Interviewer: The target is a signal peptide-containing protein, and the site is a largely helical surface with a hydrophobic patch bordered by charged residues. The binder is a nanobody, numbered sequentially along its chain.

The target sequence is: MRFIFLFISAISIQCYAASEAMELHYCETVKKAASGVMDARQHEVPAKELHDIANHLEEQQAKKLYQELIKSAYSSKLFEDPLIKSKAVENFQTTWHEQCLAKELAKNI

The starting nanobody is: EVQLVESGGGLVQPGGSLRLSCAASGRISRFSTMGWYRQAPGKGRELVAGIFTVFAITGYADSVKGRFTISRDNAKNTLYLQMNSLRPEDTAVYYCAFEIFPSRSTGVPRMKYWGQGTLVTVSS

How do they fit together?

Designer: All structures and binding effects here are computed, and none has been tested experimentally. The binder's CDR2 covers the hydrophobic patch with Phe52, Val54 and Phe55. Around it, Arg30 in CDR1 pairs with target Asp39, while Arg104 and Arg110 in CDR3 pair with target Glu44 and Glu49. Each variant is compared with the template, meaning the best design so far.

Interviewer: What happens with phenylalanine 55 to tyrosine and serine 105 to histidine?

Designer: This variant is predicted to bind much more weakly. The template's Phe55 nestles among target Val37, Leu50, Ile53, Ala54, Tyr66 and Ile70, while Ser105 in CDR3 touches target His43. A hydroxyl may be costly to bury in that greasy pocket, but the variant has no reliable placement, and either mutation could be responsible.

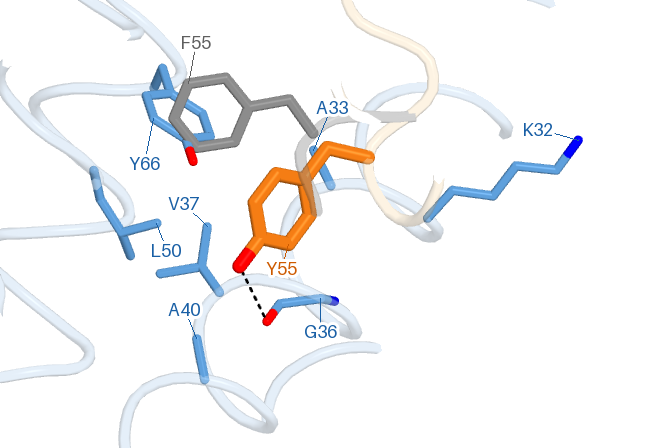
Phenylalanine 55 to tyrosine near target Val37, Leu50 and Tyr66, with the old side chain gray, the new one orange and target residues blue. These views use one predicted model apiece and draw its polar contacts as dashes; only those that persist from model to model count as bonds in the text.

Interviewer: And valine 54 to lysine with serine 103 to tyrosine?

Designer: Predicted binding is far weaker, with no trustworthy bound arrangement. Val54 normally sits against target Gly36, Val37 and Leu50, which probably suit a long, charged side chain poorly. Tyrosine may also disrupt the hydrogen bond from Ser103 to the backbone of target His43.

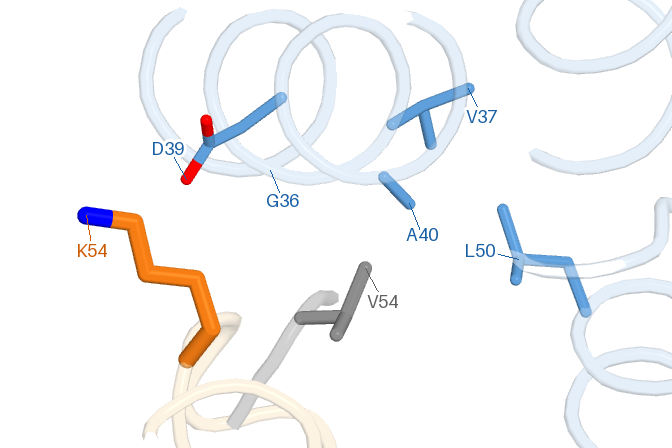
Valine 54 to lysine, beside target Gly36, Val37 and Leu50.

Interviewer: What about arginine 30 to glutamate and phenylalanine 55 to leucine?

Designer: The pair is expected to bind much more weakly. Its placement is uncertain, but glutamate would turn the attraction to target Asp39 into repulsion, and leucine would fill less of the hydrophobic pocket than the ring does.

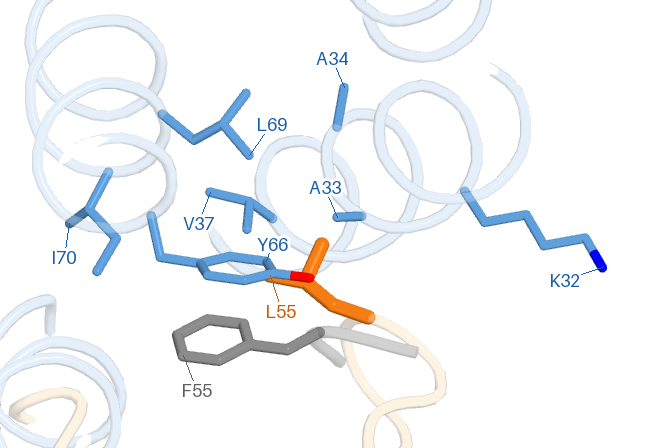
Phenylalanine 55 to leucine, overlaid on the template's pose, near target Val37, Tyr66 and Ile70.

Interviewer: How does phenylalanine 31 to leucine fare with isoleucine 57 to arginine?

Designer: It is predicted to bind far more weakly. In CDR1, Leu31 still touches target Asp39, Ala40 and His43 but no longer reaches Val45. In CDR2, Arg57 stays against target Tyr66 and gains a salt bridge to Glu59. However, the binder shifts and its Arg104 loses the bridge to target Glu44, so a new charge pair guarantees little.

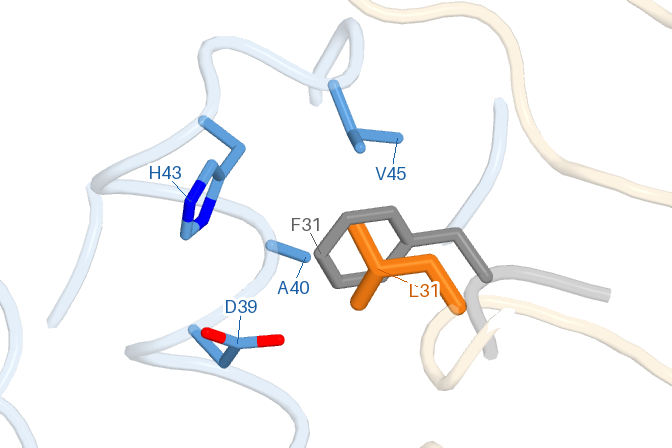
Phenylalanine 31 to leucine, with target Asp39, Ala40, His43 and Val45.

Interviewer: What of phenylalanine 101 to leucine and serine 103 to asparagine?

Designer: This variant is predicted to bind more tightly and becomes the template. In CDR3, Leu101 keeps target Val45 and Glu49 but gives up Leu50 and Ile53. Asn103 rests against target His43 instead of hydrogen bonding to its backbone, and the binder's Arg104 salt bridge disappears. These changes are mostly losses, so the contacts do not explain the gain.

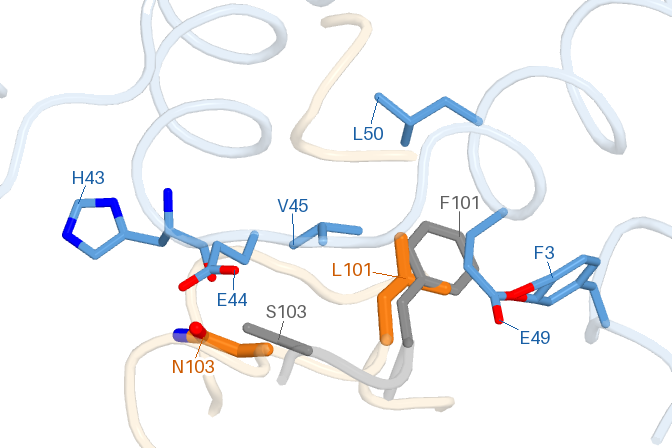
Phenylalanine 101 to leucine and serine 103 to asparagine, with the old binder overlaid on the new pose, near target His43, Val45 and Glu49.

Interviewer: And valine 54 to threonine with arginine 110 to leucine?

Designer: Modeled binding is much weaker, and the binder's position is unresolved. Threonine resembles valine in shape but would bring a hydroxyl to the nonpolar contact with target Val37 and Leu50. Leucine cannot keep the salt bridge to target Glu49. Either could matter.

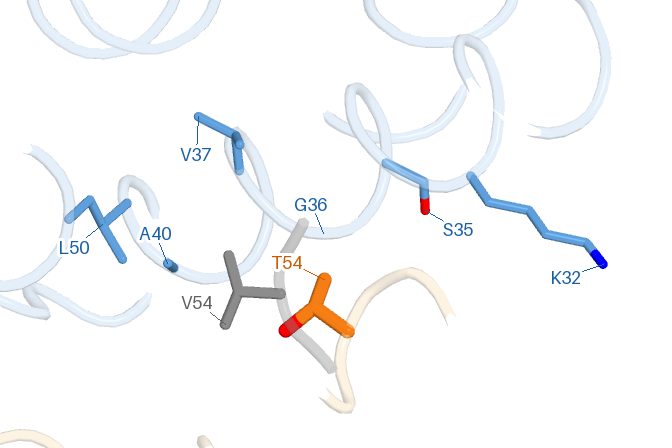
Valine 54 to threonine, overlaid on the template's pose, near target Gly36, Val37 and Leu50.

Interviewer: What comes of threonine 33 to isoleucine and valine 108 to threonine?

Designer: Tighter binding is predicted, and both mutations carry forward. Thr33 in CDR1 only grazes target Ile53, whereas Ile33 packs against both Ile53 and Ile4, although binder Ile57 loses touch with target Leu57. Position 108 in CDR3 makes no lasting contact either way. The added hydrophobic packing is a plausible cause, but the two mutations are not tested separately.

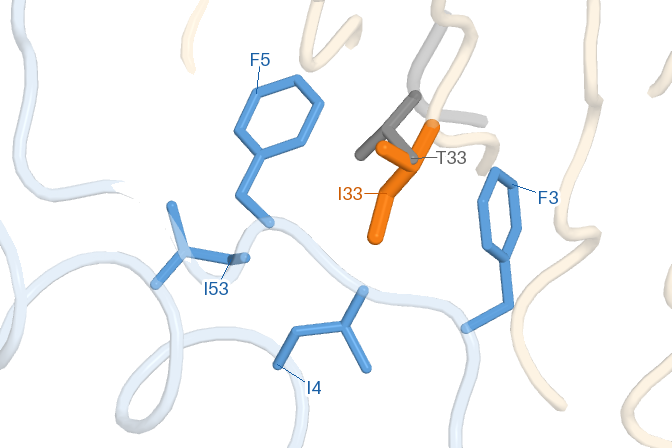
Threonine 33 to isoleucine, with target Phe3, Ile4, Phe5 and Ile53.

Interviewer: How about arginine 30 to serine and valine 54 to arginine?

Designer: That variant is expected to bind far more weakly. Serine cannot reproduce the template's salt bridge to target Asp39 and may be too short for its hydrogen bond to target His43. Arg54 would bring bulk and charge against target Gly36 and Val37. Both explanations are inferences, since no dependable complex emerges.

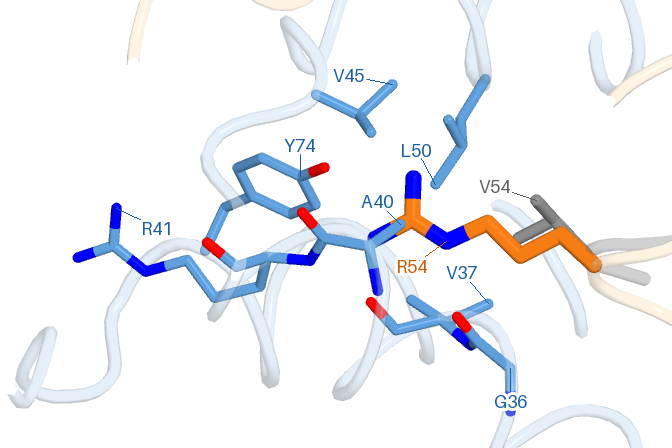
Valine 54 to arginine, overlaid on the template's pose, near target Gly36, Val37 and Leu50.

Interviewer: And phenylalanine 52 to asparagine with lysine 112 to glutamate?

Designer: The prediction is much weaker binding. Asn52 touches target Phe5 in place of Leu50 and Ile53. Residue 112 in CDR3 goes from brushing the target's N-terminus to hydrogen bonding with the Met1 backbone, and binder Ser105 gains a hydrogen bond to target Glu44. These apparently cannot offset the lost hydrophobic cover and Arg30's broken links to target Asp39 and His43.

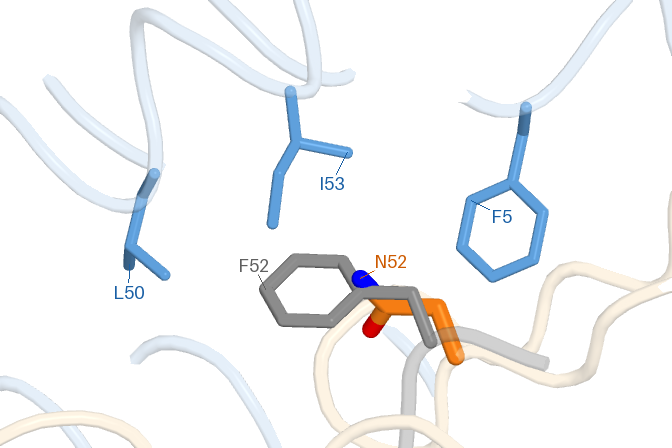
Phenylalanine 52 to asparagine, with target Phe5, Leu50 and Ile53.

Interviewer: What about arginine 30 to threonine and phenylalanine 52 to histidine?

Designer: It is predicted to bind much more weakly. Thr30 loses hold of target Asp39 and His43, and the smaller, more polar His52 ring keeps target Ile53 but not Leu50. The binder also shifts, taking Leu101 off target Glu49.

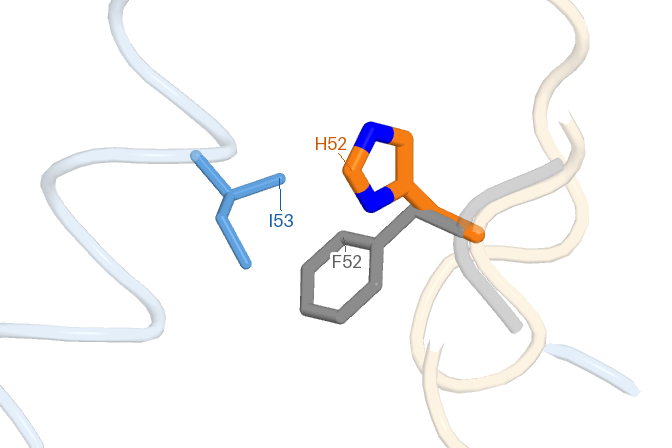
Phenylalanine 52 to histidine, with the old binder overlaid on the new pose, beside target Ile53.

Interviewer: What do phenylalanine 55 to aspartate and arginine 110 to glycine do?

Designer: They greatly weaken predicted binding, leaving no credible placement. Aspartate would put a charge in the pocket by target Val37 and Ile70, where shedding water should be costly. Glycine removes the side chain that pairs with target Glu49.

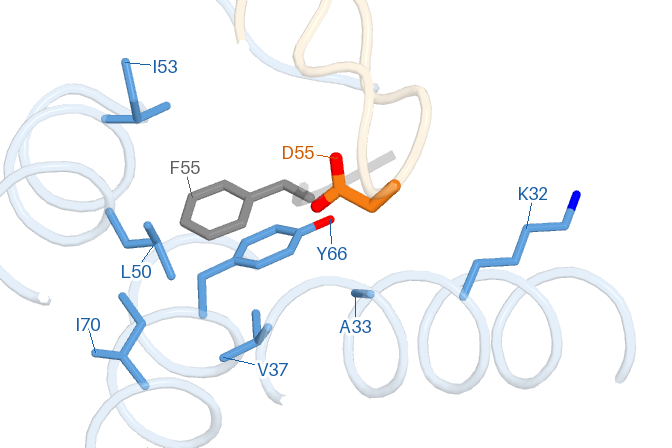
Phenylalanine 55 to aspartate, overlaid on the template's pose, among target Val37, Leu50, Tyr66 and Ile70.

Interviewer: And phenylalanine 98 to threonine with leucine 101 to methionine?

Designer: This CDR3 variant is computed to bind far more weakly. In the template, Phe98 only brushes target Phe3, and Leu101 lies against target Val45 and Glu49. Flexible methionine might fit less well, but the variant's geometry is uncertain, and those contacts hardly explain so large a drop.

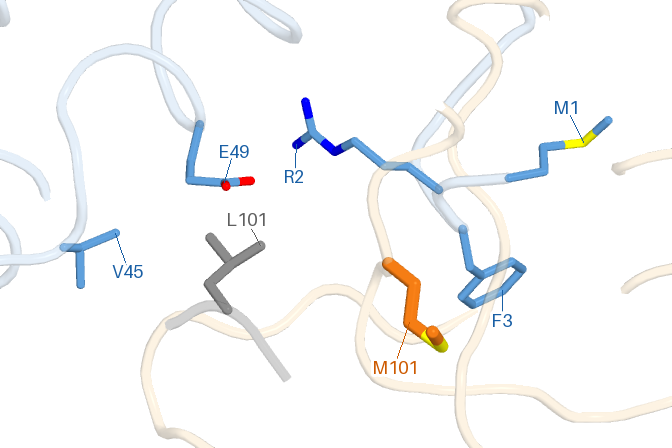
Leucine 101 to methionine, overlaid on the template's pose, near target Phe3, Val45 and Glu49.

Interviewer: How does phenylalanine 31 to tyrosine fare with phenylalanine 98 to asparagine?

Designer: It is predicted to bind more tightly, making it the new template. Tyr31 preserves the ring's packing against target Asp39, Ala40, His43 and Val45, and adds hydrogen bonds to Asp39 and His43. Binder Arg30 gives up its own bond to that histidine, and Asn98 has no persistent target contact. A hydroxyl seems well suited to this polar rim, though Asn98 may contribute indirectly.

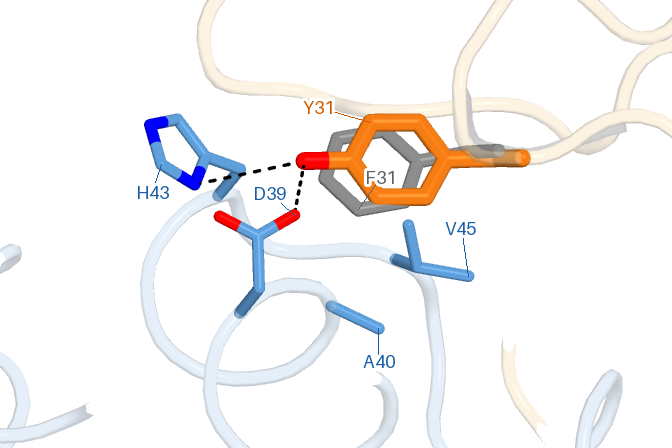
Phenylalanine 31 to tyrosine, with target Asp39, Ala40, His43 and Val45.

Interviewer: What about valine 54 to tyrosine and proline 102 to leucine?

Designer: Expected binding is much weaker, with no well-defined complex. Tyrosine is probably too large for valine's place against target Gly36. Pro102 rests on target Pro46 and Glu49, and replacing it may also loosen CDR3.

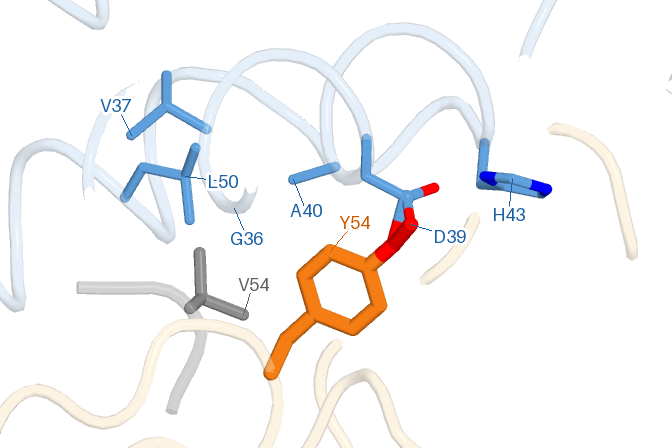
Valine 54 to tyrosine, near target Gly36, Val37, Ala40 and Leu50.

Interviewer: And tyrosine 31 to phenylalanine with phenylalanine 52 to glutamate?

Designer: The variant is predicted to bind far more weakly. Phe31 keeps the packing but loses the hydrogen bonds to target Asp39 and His43. Glu52 leaves target Leu50 and sets a charge beside Ile53. The binder shifts, and Phe55 loses its contact with target Ala54 and its backbone hydrogen bond to target Tyr66, suggesting that the disturbance spreads through CDR2.

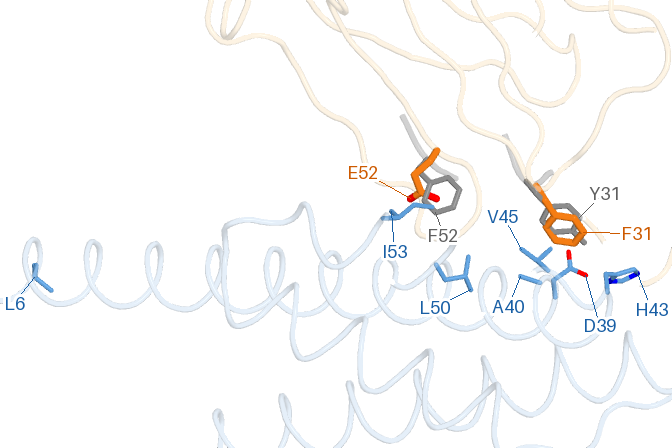
Tyrosine 31 to phenylalanine and phenylalanine 52 to glutamate, with target Asp39, His43, Leu50 and Ile53.

Interviewer: What happens with tyrosine 31 to alanine and isoleucine 33 to tyrosine?

Designer: Predicted binding weakens sharply, and the binder cannot be placed reliably. Alanine lacks both the ring and the hydroxyl that engage target Asp39 and His43. Tyrosine may crowd the space where the template's Ile33 now meets target Phe3, Leu6 and Ile53.

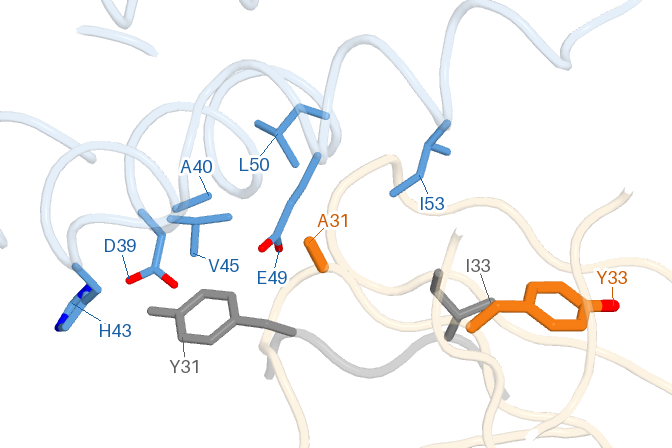
Tyrosine 31 to alanine and isoleucine 33 to tyrosine, near target Asp39, His43, Val45 and Ile53.

Interviewer: How about arginine 30 to tyrosine and asparagine 103 to isoleucine?

Designer: This pair is expected to bind much more weakly. Tyr30 leans on target Asp39 and His43 but forms no salt bridge. Ile103 packs against target Val45 and Pro46, where asparagine makes only glancing contacts. Although packing is gained, the binder moves and Tyr31 loses target Asp39 and Ala40, which may be the greater cost.

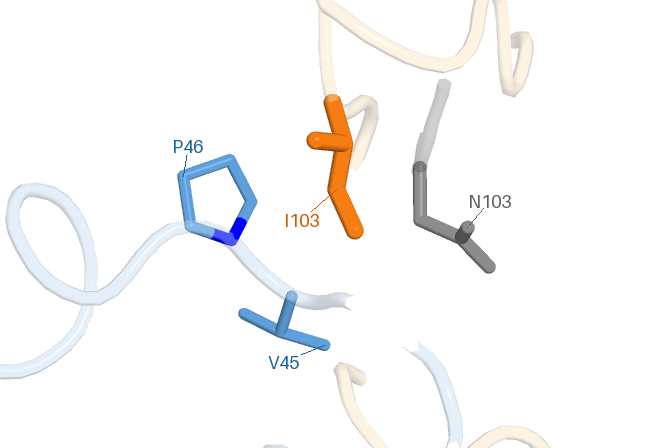
Asparagine 103 to isoleucine, with the old binder overlaid on the new pose, beside target Val45 and Pro46.

Interviewer: Which design is best overall?

Designer: The one carrying Tyr31, Ile33, Asn98, Leu101, Asn103 and Thr108. It is predicted to bind much more tightly than the starting nanobody, with a confidently modeled interface.

Its sequence is: EVQLVESGGGLVQPGGSLRLSCAASGRISRYSIMGWYRQAPGKGRELVAGIFTVFAITGYADSVKGRFTISRDNAKNTLYLQMNSLRPEDTAVYYCANEILPNRSTGTPRMKYWGQGTLVTVSS

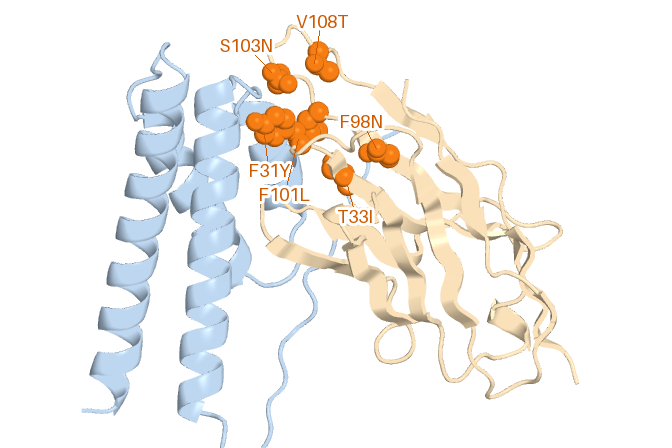
The final complex, with the target pale blue, the binder pale orange and side chains that differ from the start as orange spheres.

Interviewer: So what does this target want from a binder?

Designer: The mutations come in pairs, so individual preferences are inferred. The predictions favor nonpolar cover over target Val37, Leu50 and Ile53, using phenylalanines at binder positions 52 and 55, a compact valine at 54 and isoleucine at 33. At the rim, they favor Tyr31 hydrogen bonding to target Asp39 and His43, and arginines at 30 and 110 facing target Asp39 and Glu49. The binder's Leu101 and Pro102 cover target Val45, Pro46 and Glu49. The predictions disfavor polar or charged replacements at 52, 54 and 55, extra bulk at 54, losing the ring at 31 or 55, and giving up either of those arginines.